How does a protein grip a surface that is part greasy, part polar and part charged? This site on a head-tail adaptor protein from Sphingomonas has strands bearing valine, isoleucine, threonine and lysine, bordered by largely polar loops. A binder has to cover the hydrocarbon without leaving the hydrogen-bonding groups beside it short of partners.

The target sequence is: MLRDRITVTRASEAPNGKGGKKKVIETIADSLPASIAVKRGGEVVQAQRLGAQTPYEIVVRYDEITASITSRDTITDGNGVVYSIDWVGSLDEGRKRWLLIEAKVGTVANR

The starting binder, a nanobody numbered sequentially along its chain, is: QVQLVESGGGLVQPGRSLRLSCAASGYTFEGAKMAWYRQAPGKQRELVASITSRGSPKYADSVKGRFTISRDNGKNTVYLQMNSLKPEDTAVYYCNVVGLNYWGQGTQVTVSS

Folding the sequences together gives this model.
Amino acid sequence: MLRDRITVTRASEAPNGKGGKKKVIETIADSLPASIAVKRGGEVVQAQRLGAQTPYEIVVRYDEITASITSRDTITDGNGVVYSIDWVGSLDEGRKRWLLIEAKVGTVANR
Amino acid sequence: QVQLVESGGGLVQPGRSLRLSCAASGYTFEGAKMAWYRQAPGKQRELVASITSRGSPKYADSVKGRFTISRDNGKNTVYLQMNSLKPEDTAVYYCNVVGLNYWGQGTQVTVSS
């Protein structure tokens, strides 16, 4: 069921020691077992042809680490594909076993 | 501004070695997982090696025992030592901070007799 692997990262800024700033990328969860699937149902859009982002559902087990994941975080799969998180919710309504992450992959290059 | 620059690629004969370097500016690697990926023509980009912020490496099965990833946080640099190169290692090699959606030009490695 959890056949994929993801790494969750969080970006911030820190002083560079020379009066300026630098970006810091921190790993929140490393090589986390996950299920990655293209979001289905309703209308399946040909996102790449229209330049739209492709929606995904990503499921992980709920634990102390994954409970901290929010929409500010970034997900990267085993092939280096980067997903932006739209929102994080519960699959099992208060049972705290599974976390649902809705995410997108688009044509935007990192700048 | 973030910049990632890969270097050290080239044309080499099978069985030879290359050392790839990846230098970054505008980022600090200290808390980040770093990775090398490669992409051959007509193929999907694949993970070659990764190294955690604590220095724990992982490797694709196809390169285990031949490639070594390392990092120097003081220089914001990641290395890939590639020994016993084979023709199937031919690809453009990219480094990345895991989670960064920015890909540089990469460095070409060609292994041919």

Every structure here is a computed model, and every verdict on binding is a prediction drawn from it, with nothing measured.

At the outset, the binder's CDR1 loop lies along a target strand: Y27 rests against the target's K23 and I25, and T28 makes a backbone hydrogen bond with K23. Binder K33 forms a salt bridge with target D30 and a hydrogen bond with T7. CDR3 reaches the target's T7, I25, T76, V82 and N110, while framework Y37 meets N79 and G80. Each design below alters the best binder so far, which we call the parent sequence.

Is L100→F predicted to impair binding? Yes, severely. The binder's L100, in CDR3, only grazes target V82, and with phenylalanine there the model cannot place the binder reliably. A rigid ring may be the wrong shape for this spot.

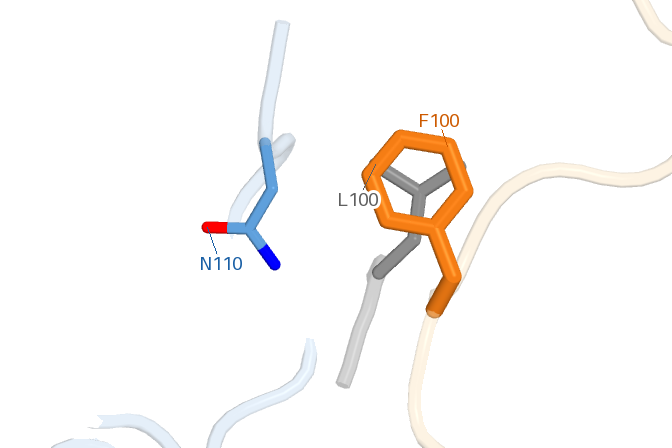
L100→F is shown near target N110, with the old side chain in gray, the new one in orange and the target's residues in blue. Throughout, dashed lines are the polar contacts of just the one model drawn; only those that persist from model to model count as bonds in the text.

How does L100→S stack up against the parent sequence on predicted binding? Far behind it. Serine replaces the leucine beside target V82 with something small and polar, and again no dependable complex emerges. Leucine's hydrocarbon may matter more than its light contact suggests.

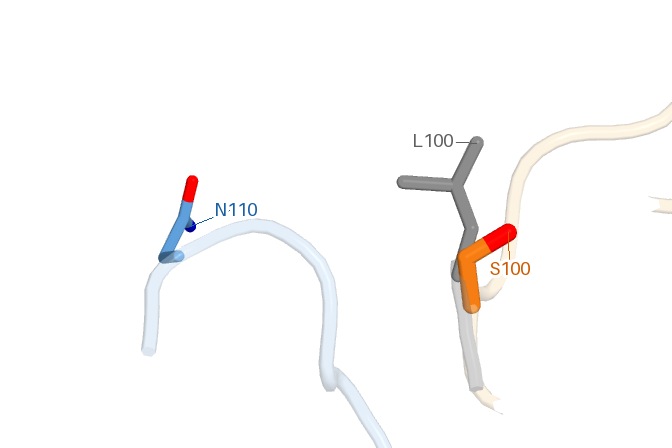
L100→S is shown near target N110.

True or false: A32→P is expected to cost the binder some of its binding. True, and the predicted loss is large. A32 in CDR1 just brushes target I25, and the proline design finds no convincing way to dock. Proline removes a backbone NH and restricts the chain, which could distort the loop.

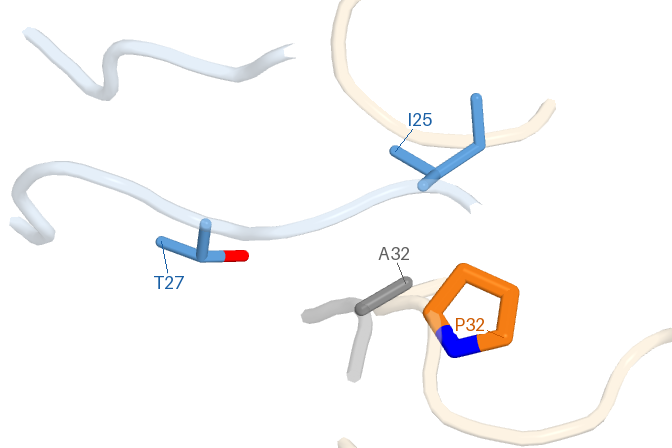
A32→P is shown with target I25 and T27.

Does L100→I weaken predicted binding? No, it improves it. Where leucine skims target V82, isoleucine settles against target I25. The two side chains are isomers, so the gain probably comes from shape, with branching nearer the backbone bringing hydrocarbon to a better place. This design becomes the parent sequence.

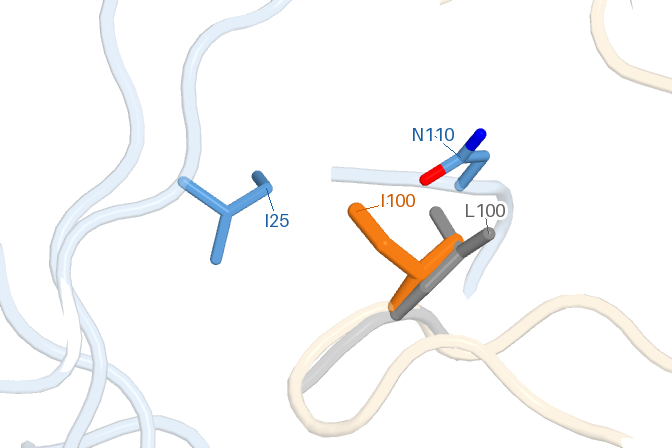
L100→I is shown with target I25 and N110.

Where does G31→L stand against the parent sequence? Ahead of it in predicted binding. The CDR1 glycine lies at the fringe of target I25, E26 and T27, and leucine makes similarly faint contact with V24 and I25. Meanwhile, binder V97 gains contact with I25 as A32 loses it. A small resettling around this hydrophobic patch may help, though the contacts offer no clear explanation. L31 is carried forward alongside I100.

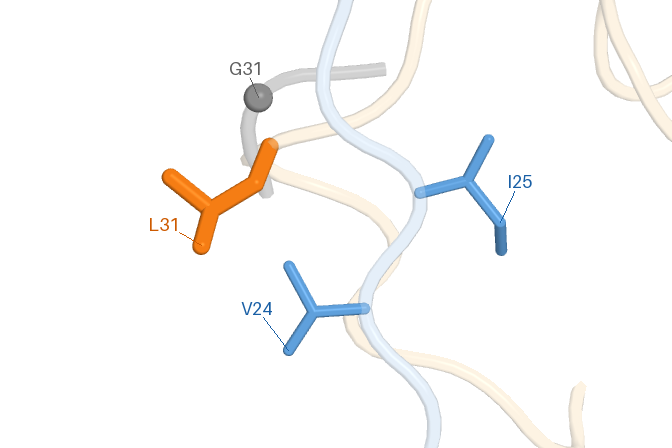
G31→L is shown with target V24 and I25.

True or false: K58→A + N101→Y lowers predicted binding. True, by a wide margin. In the parent sequence, K58 of CDR2 hardly reaches target S31, while N101 of CDR3 sits against V82. Removing a charge at one position and adding a bulky ring at the other leaves no trustworthy arrangement, and the blame cannot be divided between them.

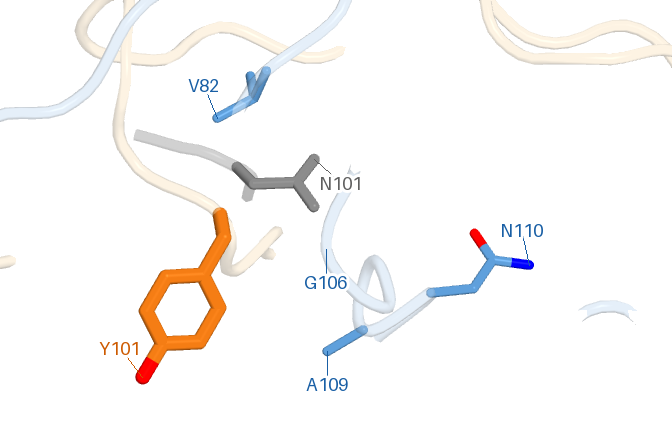
N101→Y is shown with target V82, G106, A109 and N110.

Is V98→Y expected to harm binding? Yes, greatly. The CDR3 valine nestles against target T7 and T76, a reasonable match for the threonines' methyl groups. With tyrosine added to this parent sequence, the model settles on no reliable complex, so there are no new contacts to explain the loss.

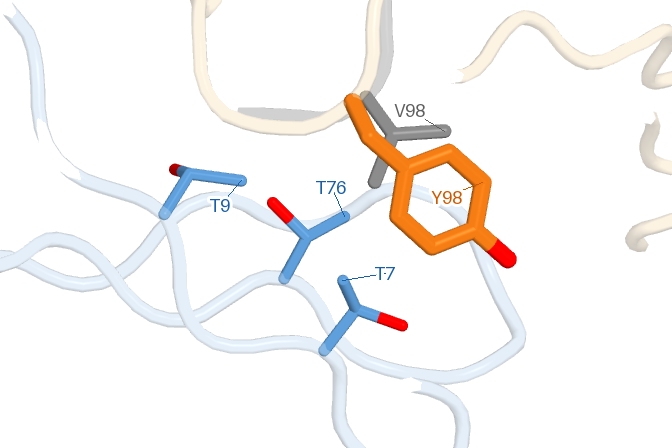
V98→Y, overlaid on the parent's pose, is shown with target T7, T9 and T76.

How does Y27→N + L31→Y compare with the parent sequence? Its predicted binding falls far short. Binder Y27 covers target K23 and I25, and L31 lightly meets V24 and I25. After both CDR1 substitutions, the binder's placement is uncertain. Losing the ring at 27 could be responsible, as could crowding at 31.

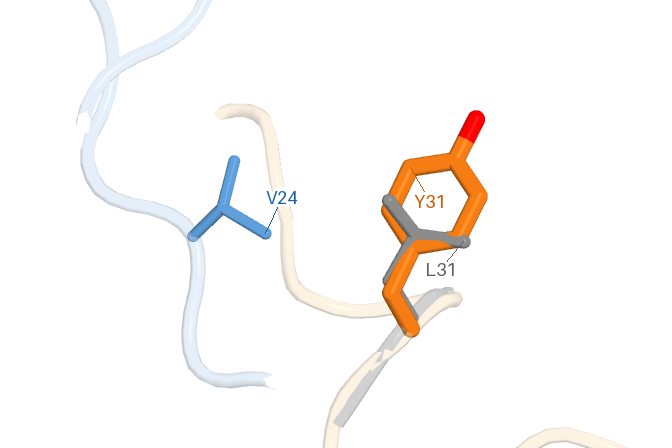
L31→Y, overlaid on the parent's pose, is shown with target V24.

True or false: N101→P gives up some predicted binding. True, the modelled binding is weaker. Proline keeps asparagine's contact with target V82 and also meets A109 and N110, but the binder's framework R45 loses its hydrogen bond to the backbone of target N79. Touching more of the target apparently does not make up for that loss, or for giving up asparagine's polar groups.

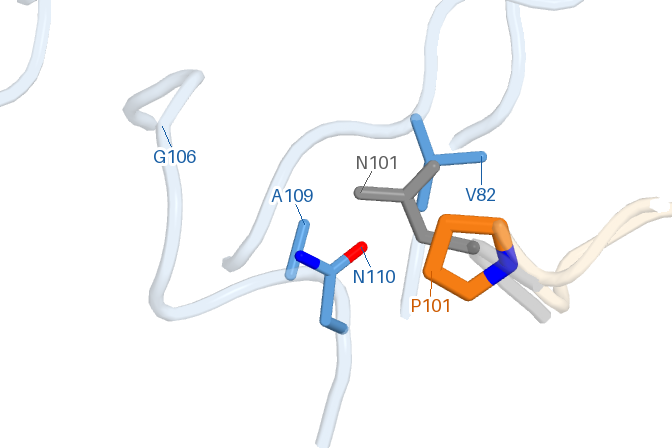
N101→P is shown with target V82, G106, A109 and N110.

Does Y27→F impair modelled binding? No, it stays about the same. Phenylalanine lies against target K23 and I25 just as tyrosine does. This suggests that the ring does the work, covering the isoleucine and the hydrocarbon stem of the lysine, while the hydroxyl adds little. With no clear gain, the parent sequence keeps Y27.

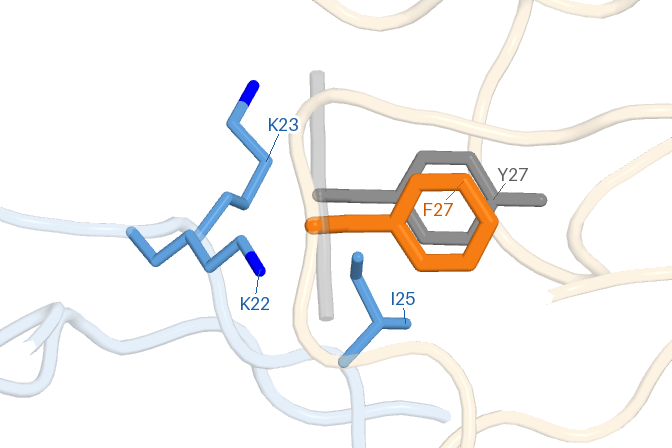
Y27→F is shown with target K22, K23 and I25.

How does I100→F measure up on predicted binding? Well behind the parent sequence, by a large gap. The isoleucine that rests on target I25 is gone, and no credible docking remains. Phenylalanine has now fared badly here in two backgrounds, so being hydrophobic does not seem to be enough at position 100.

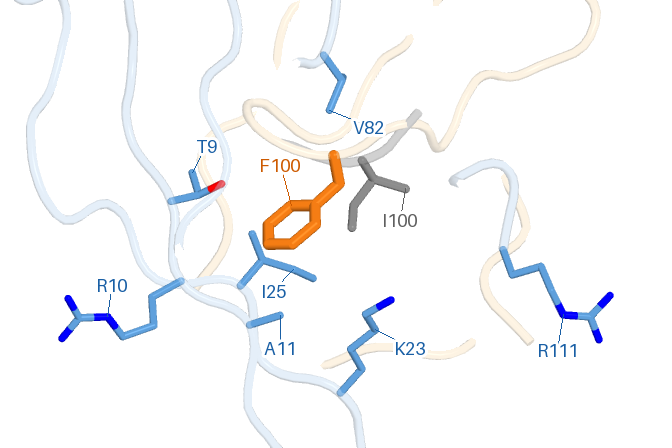
I100→F, overlaid on the parent's pose, is shown with nearby target residues including K23, I25, V82 and R111.

True or false: N101→Q is predicted to cost binding. True, and heavily. Glutamine still meets target V82, and binder T28 gains contact with V24. However, binder R45 loses its hydrogen bond to the target's N79 backbone, and W103 comes away from G80. One extra methylene may be enough to nudge the framework off this part of the target.

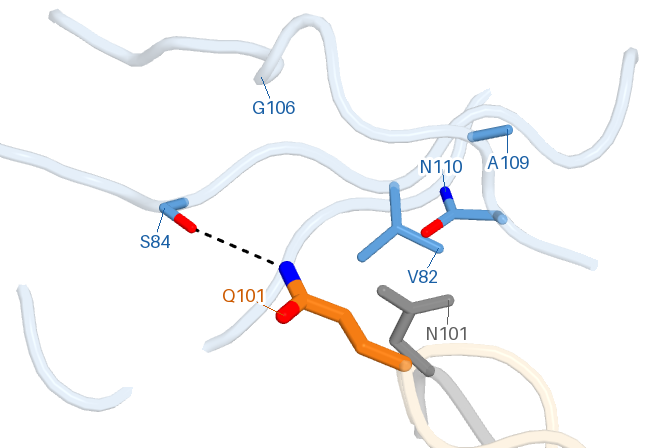
N101→Q is shown with target V82, S84, G106, A109 and N110.

Is T28→D + V98→Y expected to weaken binding? No, predicted binding improves. Binder T28 hydrogen-bonds to the backbone of target K23. Aspartate preserves the backbone-to-backbone bond and also lies against target K22, forming a salt bridge with it. Y98 takes over valine's contacts with T7 and T76, and the backbone of binder V2 gains a hydrogen bond to target R111.

V98→Y alone does very poorly in this same background, so D28 is what separates the two outcomes, perhaps by anchoring CDR1 through its charge. Since T28→D is never tried alone, we cannot tell whether tyrosine helps or is merely tolerated. Both substitutions join the parent sequence.

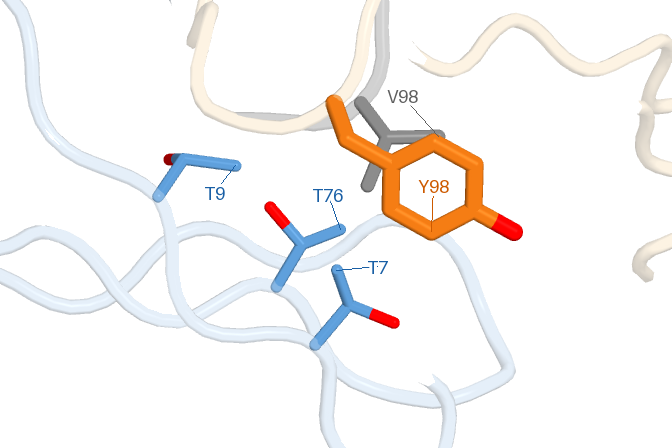
V98→Y is shown with target T7, T9 and T76.

Where does L31→P + A32→V land relative to the parent sequence? Far below it in predicted binding. Binder L31 skirts target V24, I25 and E26, A32 skirts I25, and replacing both leaves the model without a convincing complex. Proline next to a beta-branched valine may constrain CDR1 too tightly, though neither is tested alone.

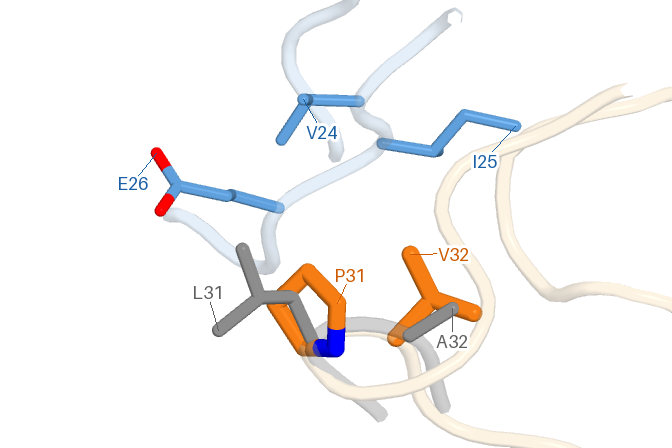
L31→P + A32→V, overlaid on the parent's pose, is shown with target V24, I25 and E26.

True or false: F29→I reduces predicted binding. True, sharply. F29 in CDR1 has no consistent contact with the target, while isoleucine just reaches I25 and the whole binder shifts. Binder Y27 and L31 gain contact with target V24, and D28 adds a backbone hydrogen bond with I25. But binder Q1 and V2 let go of target R111, and K33 loses its hydrogen bond to T7. The phenylalanine probably supports the loop's shape from within.

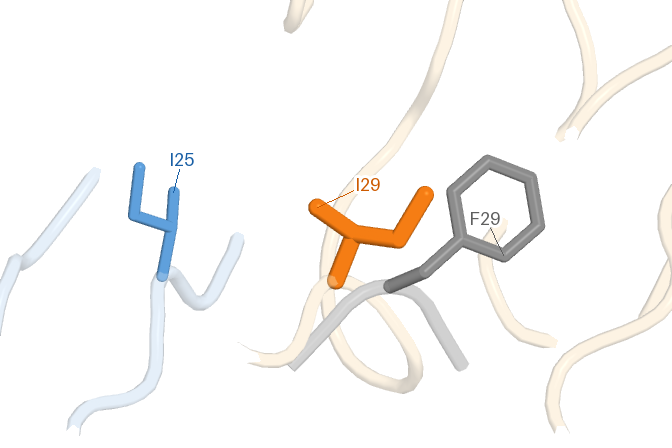
F29→I is shown with target I25.

Does D28→M + G99→K damage predicted binding? Yes, badly. Methionine cannot make D28's salt bridge to target K22, and lysine puts a long, charged side chain where the backbone of G99 hydrogen-bonds to target T76 and N110. No reliable complex results, and either substitution could be the cause.

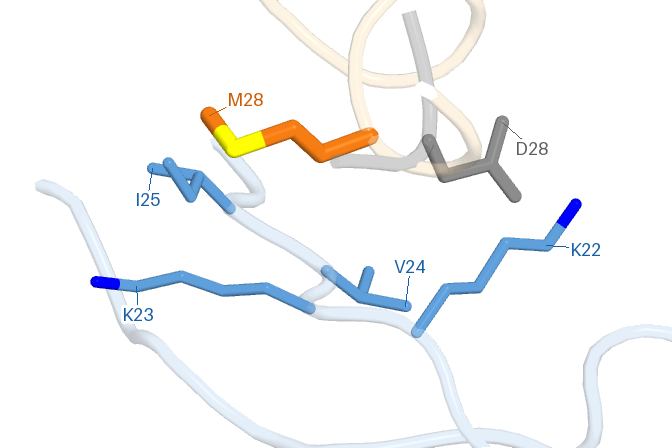
D28→M, overlaid on the parent's pose, is shown with target K22, K23, V24 and I25.

The best design overall carries T28→D + G31→L + V98→Y + L100→I. It is predicted to bind far better than the starting nanobody, and its interface is modelled with confidence.

Its sequence is: QVQLVESGGGLVQPGRSLRLSCAASGYDFELAKMAWYRQAPGKQRELVASITSRGSPKYADSVKGRFTISRDNGKNTVYLQMNSLKPEDTAVYYCNVYGINYWGQGTQVTVSS

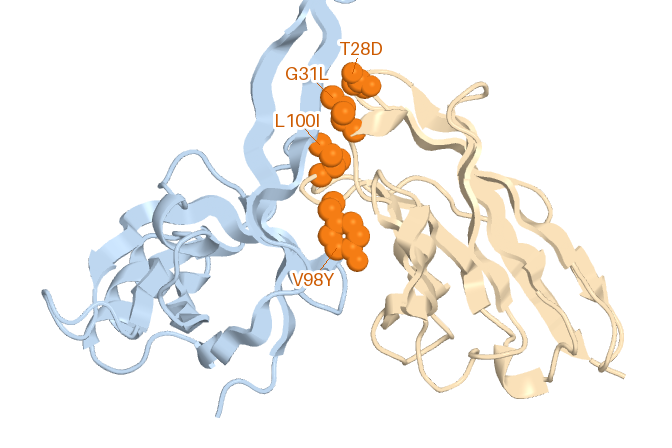
The whole final complex is shown with the target in pale blue, the binder in pale orange and the side chains that differ from the start as orange spheres.

So what does this target want? The predictions favor hydrocarbon gathered around its I25: an aromatic ring at binder position 27, valine at 97 and isoleucine at 100, with leucine at 31 on the margin. They also favor complementary charges on either side, with binder D28 facing target K22 and binder K33 facing target D30. Tyrosine at 98 suits the target's T7 and T76 only in the company of D28, among the designs tried.

Backbone hydrogen bonds complete the modelled interface, joining binder D28 to target K23, G99 to T76 and N110, N101 to N110, and V2 to R111. Binder Y102 also engages R111, while framework Y37, Q44 and W103 cover the target's N79 and G80.

The predictions argue against phenylalanine or serine at 100, proline at 32, and proline or glutamine in place of N101. They also favor keeping F29, a reminder that a residue can matter without steadily touching the target.